The target is the ferric uptake regulation protein.

Target sequence: MAKPIMQRLQAQGVRLTDQRRTIAAVLEDADDHPDVEELHARANARDARISLATVYRTVKLFQEAGILDRLEFGDGRARFEDSQRAHHDHLIDMDTGEVIEFIDPDIEALQEKIARRLGYRLEGHRLELLGRKIKD

Starting binder: SLMKRFDKVIMKLKKYISEGDVEKILVKLDKVYDENGSDKDLRKTFKEAVEEVGITEEKLKELFKKKGDEEDLKKVLNQ

Co-folded model of the target and the binder:
């Protein structure tokens, strides 16, 4: 079981203001991949003083501390997830923005094989697939 | 405070620049502020950061000329 986000932030020396604690709790409770606007709406519902600018600053701070991963898509909107969540790759529905999580052992094995052929031990990867639903 | 005024101006810019550009400007100002930068240092950093993301000072003034936004911009530029 991964340690709570708040404990990991404290271990990295991040000072936790009341507003940062609220945003951390929102992220801890999330089971999806919110963008900044969605995070702001959820955080603002708990503390109306939390501005959108505060959310931008806070996600950047948490990302730099190694707590959040940033998922970039072609639409220009970044989404966020806990960096210690179990590893998943992502498929993005280009029409709706839905994020579908998957793990494929054949992809994992191929990535390691390629890195080894280039003389590297693979220490991690990020894979985002972009697609549209198949009709019929 | 001056930092709050920067936030107000930057949030109005977000419809003209990327989310990543918004973050860059905010973080650069925070770094100077956290290092005890003067108001002069903060204003210089703001102008440079906005220009770096592709908005000249001339364009910035144009974007804020309408609807009474000009006063907010004058305060952050000290004009």
């Amino acid at each position: 079981m991964a340690k709570p986000i708040m404990q990991r932030l404290q271990a990295q020396g991040v000072r936790l203001t009341d507003q940062r604690r609220t945003i951390a709790a929102v992220l801890e409770d999330a089971d999806d991949h919110p963008d900044v606007e969605e995070l702001h709406a959820r955080a603002n519902a708990r503390d109306a003083r939390i501005s959108l600018a505060t959310v931008y600053r806070t996600v950047k701070l948490f990302q730099e501390a190694g707590i959040l991963d940033r998922l970039e898509f072609g639409d220009g909107r970044a989404r966020f997830e806990d960096s210690q969540r179990a590893h998943h790759d992502h498929l993005i529905d280009m029409d709706t923005g839905e994020v579908i999580e998957f793990i494929d052992p054949d992809i994992e094995a191929l990535q390691e094989k390629i890195a080894r052929r280039l003389g590297y031990r693979l220490e991690g990867h990020r894979l985002e697939l972009l697609g549209r639903k198949i009709k019929d | 405070s001056l930092m709050k005024r920067f936030d107000k101006v930057i949030m109005k810019l977000k419809k003209y620049i990327s989310e990543g550009d918004v973050e860059k400007i905010l973080v650069k100002l925070d770094k100077v502020y956290d290092e005890n930068g003067s108001d002069k240092d903060l204003r210089k950093t703001f102008k440079e950061a906005v220009e770096e993301v592709g908005i000249t000072e001339e364009k910035l003034k144009e974007l804020f000329k309408k609807k009474g936004d000009e006063e907010d911009l004058k305060k952050v530029l000290n004009q």

Every structure and every effect on binding here comes from computation, not experiment.

## G20Y

We begin with G20Y, and predicted binding is essentially unchanged. Position 20, in the binder's second helix, makes no steady contact with the target as either glycine or tyrosine. The ring apparently finds nothing to hold, and the starting binder remains our working design.

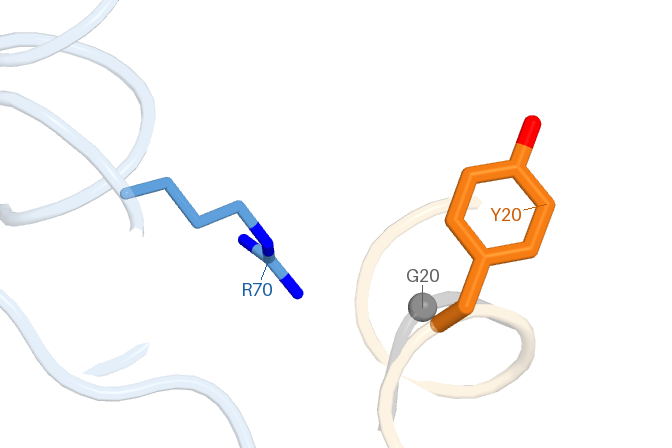
G20Y near target R70, with the old side chain in gray, the new one in orange and target residues in blue. The close-ups each come from a single predicted structure, whose polar contacts are dashed; the description keeps to bonds found in a majority of the models.

## V22I and Y33K

Next we pair V22I with Y33K, both in helix 2, and the predicted verdict is beneficial. Isoleucine, like valine, rests against target Y56, and its extra carbon may fit that ring more snugly. Position 33 has no lasting contact before or after. We cannot divide the credit, and both substitutions enter the working design.

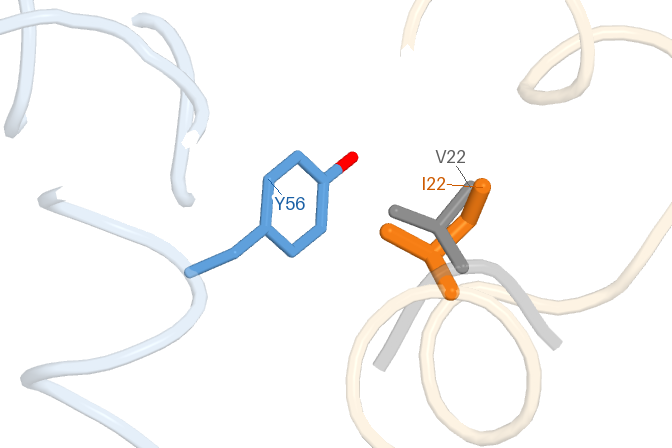
V22I beside target Y56.

## I22E

Following I22E, predicted binding is sharply reduced. Isoleucine offers target Y56 a nonpolar surface, and with glutamate the binder can no longer be placed reliably. Burying a charge against that ring is probably too costly, so we keep I22.

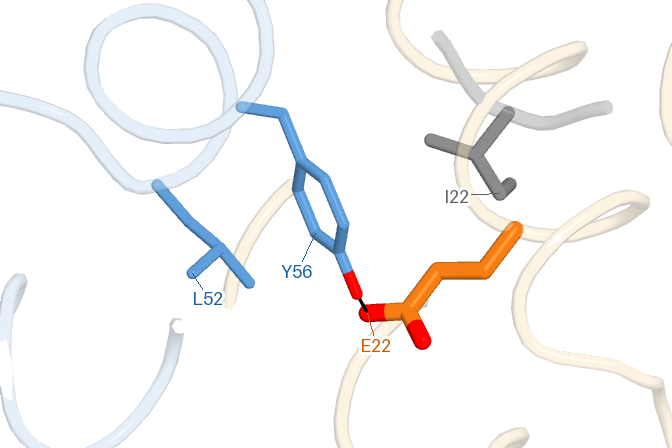
I22E with target L52 and Y56.

## K14N

With K14N, in helix 1, predicted affinity falls below the working design's. The lysine forms a salt bridge with target E37 and lies against L52 and Y56. Asparagine is shorter and neutral, likely unable to do both jobs, and the variant's placement is uncertain. K14 stays.

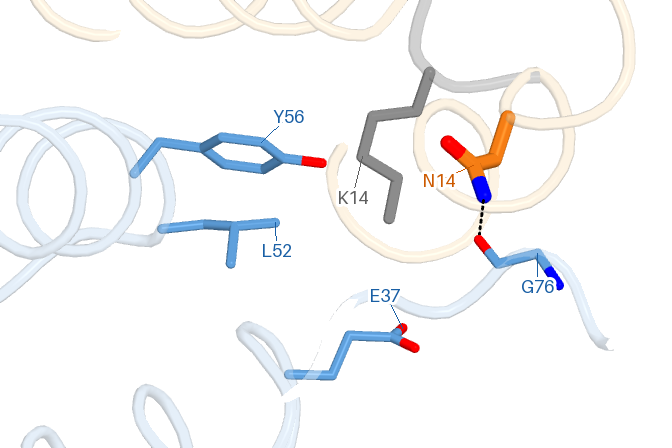
K14N among target E37, L52, Y56 and G76.

## L26A

The predicted call for L26A, in helix 2, is a large gain. Leucine touches target A53, Y56 and R57; alanine touches L52 and A53, and the binder shifts. Binder D7 gives up A53 and its salt bridge with R57, but now meets L52 and hydrogen-bonds to its backbone. Binder M11 trades A53 for E37.

Removing bulk seems to let the helices settle into a better seat. We carry A26 forward.

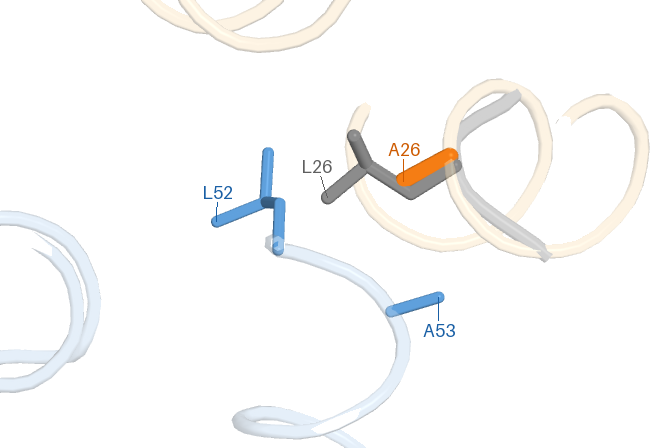
L26A with target L52 and A53, the old binder laid onto the new pose.

## K4R

The K4R variant's computed binding parallels the working design's. This helix 1 lysine only grazes target N44, and arginine only grazes N44 and A48. One long, positive side chain seems as good as another here, so K4 remains.

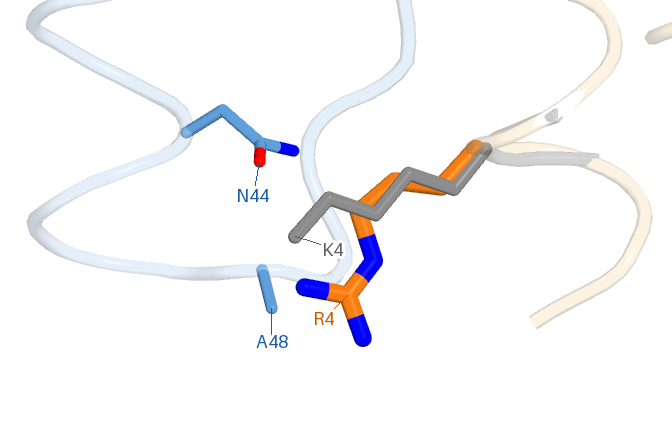
K4R near target N44 and A48.

## M11K

Now M11K, also in helix 1: a large predicted improvement. Methionine contacts target E37 and L52, while lysine keeps only L52, presumably through its hydrocarbon stem. The binder shifts again. Its K4 gains a hydrogen bond to the backbone of target A48, and both K4 and D7 reach target S51.

In exchange, binder E19 loses a hydrogen bond to the A78 backbone, E23 its salt bridge with K60, and A26 its contact with L52. The new lysine shows no salt bridge, so the benefit may come from the repositioning. K11 joins the working design.

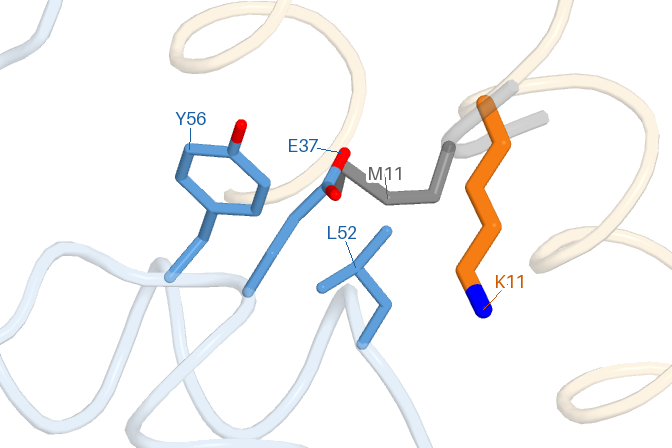
M11K with target E37, L52 and Y56.

## D34L

For D34L, in helix 2, the computed verdict is strongly detrimental. Aspartate forms salt bridges with three target arginines, R15, R20 and R57, whereas leucine merely brushes T17, R20 and R57. Binder M3 picks up target S51, but K4 loses both A48 and S51. So positive a patch probably needs a negative partner, and we retain D34.

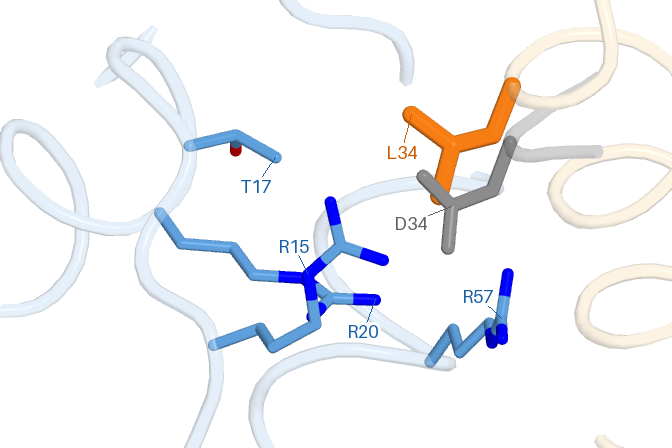
D34L facing target R15, T17, R20 and R57.

## A26L

Following A26L, which restores the original leucine, predicted binding is reduced. Alanine now sits against target A53 and Y56. Leucine adds L52, and binder V27 gains Y56, but binder I10 and K11 lose L52, and K14 loses its close fit against E37. The larger side chain appears to make its contacts at helix 1's expense. We stay with alanine.

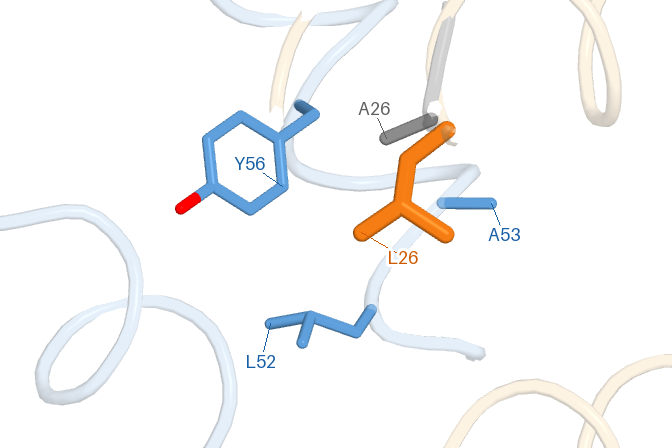
A26L against target L52, A53 and Y56.

## D30E

With D30E, in helix 2, predicted affinity matches the working design's. Both acids contact target A53, T54 and R57 and form a salt bridge with R57. Glutamate drops the hydrogen bond to T54 but reaches R20 for another salt bridge, while binder K4 gains a hydrogen bond to target N44. These changes seem to balance, and D30 stays.

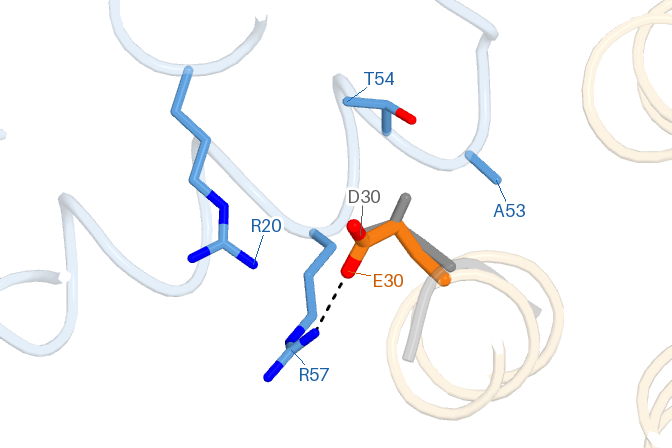
D30E with target R20, A53, T54 and R57.

## I22F and L29M

The predicted call for I22F with L29M, both in helix 2, is a large loss. Phenylalanine keeps isoleucine's contact with target Y56 and adds L52, while methionine loses leucine's faint touch on A53. On helix 1, K4 lets go of target A48 and S51, and D7 loses its hydrogen bond to the L52 backbone. The ring may crowd the interface, though we cannot separate its effect from methionine's. Neither is kept.

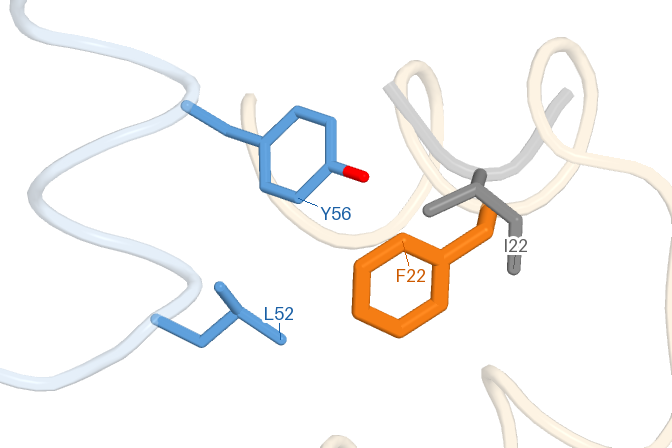
I22F beside target L52 and Y56.

## D30H

The D30H variant is predicted to underperform the working design by a wide margin. Aspartate hydrogen-bonds to target T54 and pairs with R57; with histidine, no dependable arrangement emerges. A bulkier, mostly neutral ring probably cannot stand in for the acid, so we keep D30.

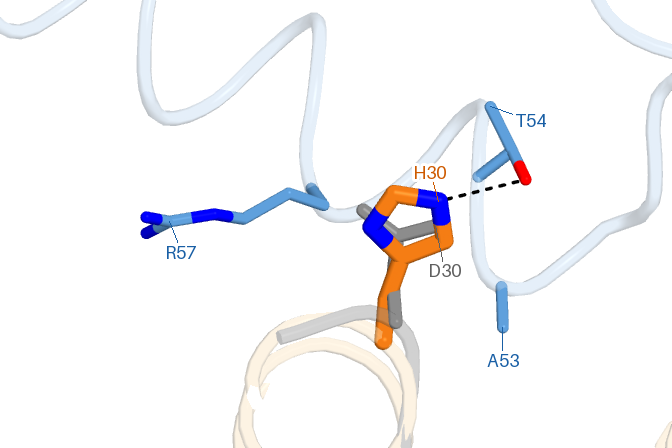
D30H with target A53, T54 and R57.

## D7L and D34N

Now D7L in helix 1 with D34N in helix 2: a steep predicted regression. Leucine still touches target L52, but loses aspartate's contact with S51 and its hydrogen bond to the L52 backbone. Asparagine keeps none of D34's salt bridges.

The binder shifts. The backbones of its K14 and I17 hydrogen-bond to target R77, and E23 regains K60, while K4 loses A48 and S51, and I10 loses L52. Removing either acid could be responsible, although the D34L result already suggests that charge matters at 34. Both aspartates stay.

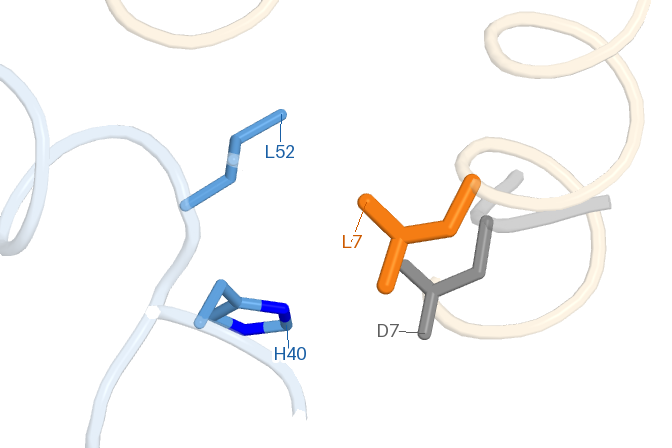
D7L with target H40 and L52, the old binder laid onto the new pose.

## D7G and E19L

For D7G with E19L, the predicted verdict is heavily detrimental. Binder D7 holds target S51 and L52, while E19, in helix 2, lies against Y56 and hydrogen-bonds to it. Neither replacement can make those side-chain hydrogen bonds, and glycine may also loosen helix 1. The variant has no trustworthy placement, and we cannot say which substitution matters more. We discard both.

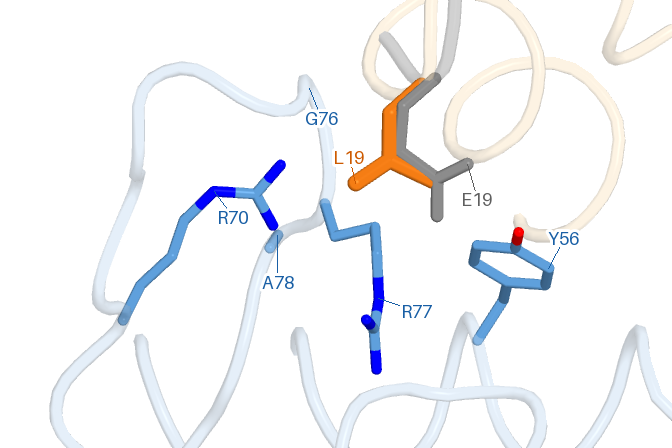
E19L with target Y56, R70, G76, R77 and A78, the variant laid onto the earlier design's pose.

## D30Y

Following D30Y, modelled binding is greatly reduced. Tyrosine replaces the acid that engages target T54 and R57, and the binder's position becomes uncertain. With glutamate tolerated and both rings disfavored, the site appears to want negative charge, modest bulk or both. D30 remains.

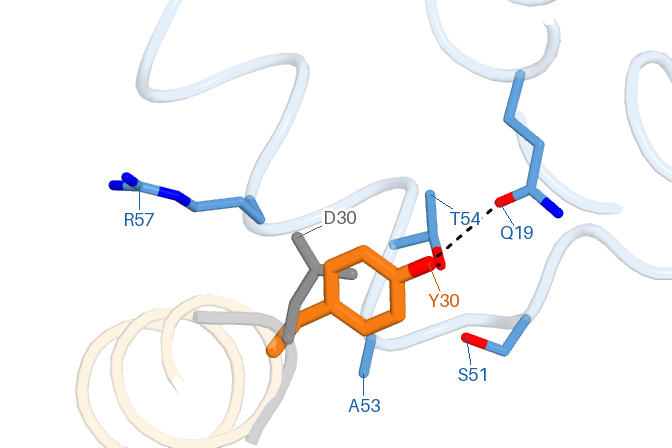
D30Y among target Q19, S51, A53, T54 and R57.

## I10K

With I10K, in helix 1, predicted affinity drops far below the working design's. Isoleucine nestles against target L52, and the lysine variant cannot be placed with confidence. Unlike neighboring position 11, this spot may leave a charge no route to water. We keep I10.

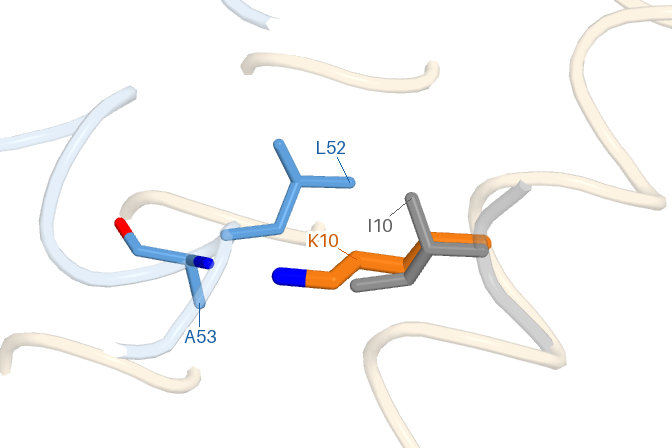
I10K with target L52 and A53, the variant laid onto the earlier design's pose.

## K11Y and E23A

The predicted call for K11Y with E23A is a large loss. Binder K11 leans on target L52, while E23, in helix 2, lies against Y56 and forms a salt bridge with R70. The variant yields no reliable arrangement, so a crowding tyrosine, the missing salt bridge or both could be to blame. Neither substitution is carried forward.

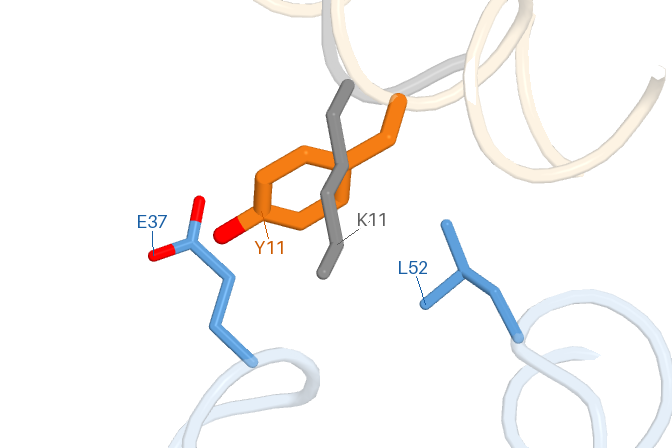
K11Y with target E37 and L52.

## The final design

The best design overall carries M11K, V22I, L26A and Y33K. It is predicted to bind far better than the starting binder, with a confidently modelled interface.

Final binder: SLMKRFDKVIKKLKKYISEGDIEKIAVKLDKVKDENGSDKDLRKTFKEAVEEVGITEEKLKELFKKKGDEEDLKKVLNQ

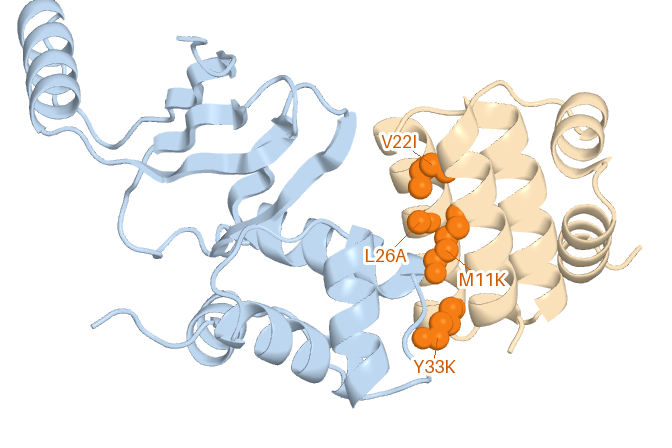
The whole final complex, with the target in pale blue, the binder in pale orange and side chains that differ from the start as orange spheres.

So what does this target want? The predictions favor a close, nonpolar fit around the helix carrying its L52, A53 and Y56. That means isoleucine at binder positions 10 and 22, a small alanine at 26, and lysine over methionine at 11.

Around that center, they favor matching charges: an acid at binder 30 for target R57, aspartate at 34 for R15, R20 and R57, and lysine at 14 for E37. Binder K4 and D7 hydrogen-bond to the target backbone between A48 and L52, while E19 and E23 engage Y56 and R70. Those three acids look worth keeping, though each is changed only alongside another residue.

The predictions argue against charge at 10 or 22, leucine's bulk at 26, rings at 30, and giving up the charge at 14 or 34. They also caution against prizing a new contact on its own, since the larger side chains that reach target L52 from 22 or 26 come with lost contacts along helix 1.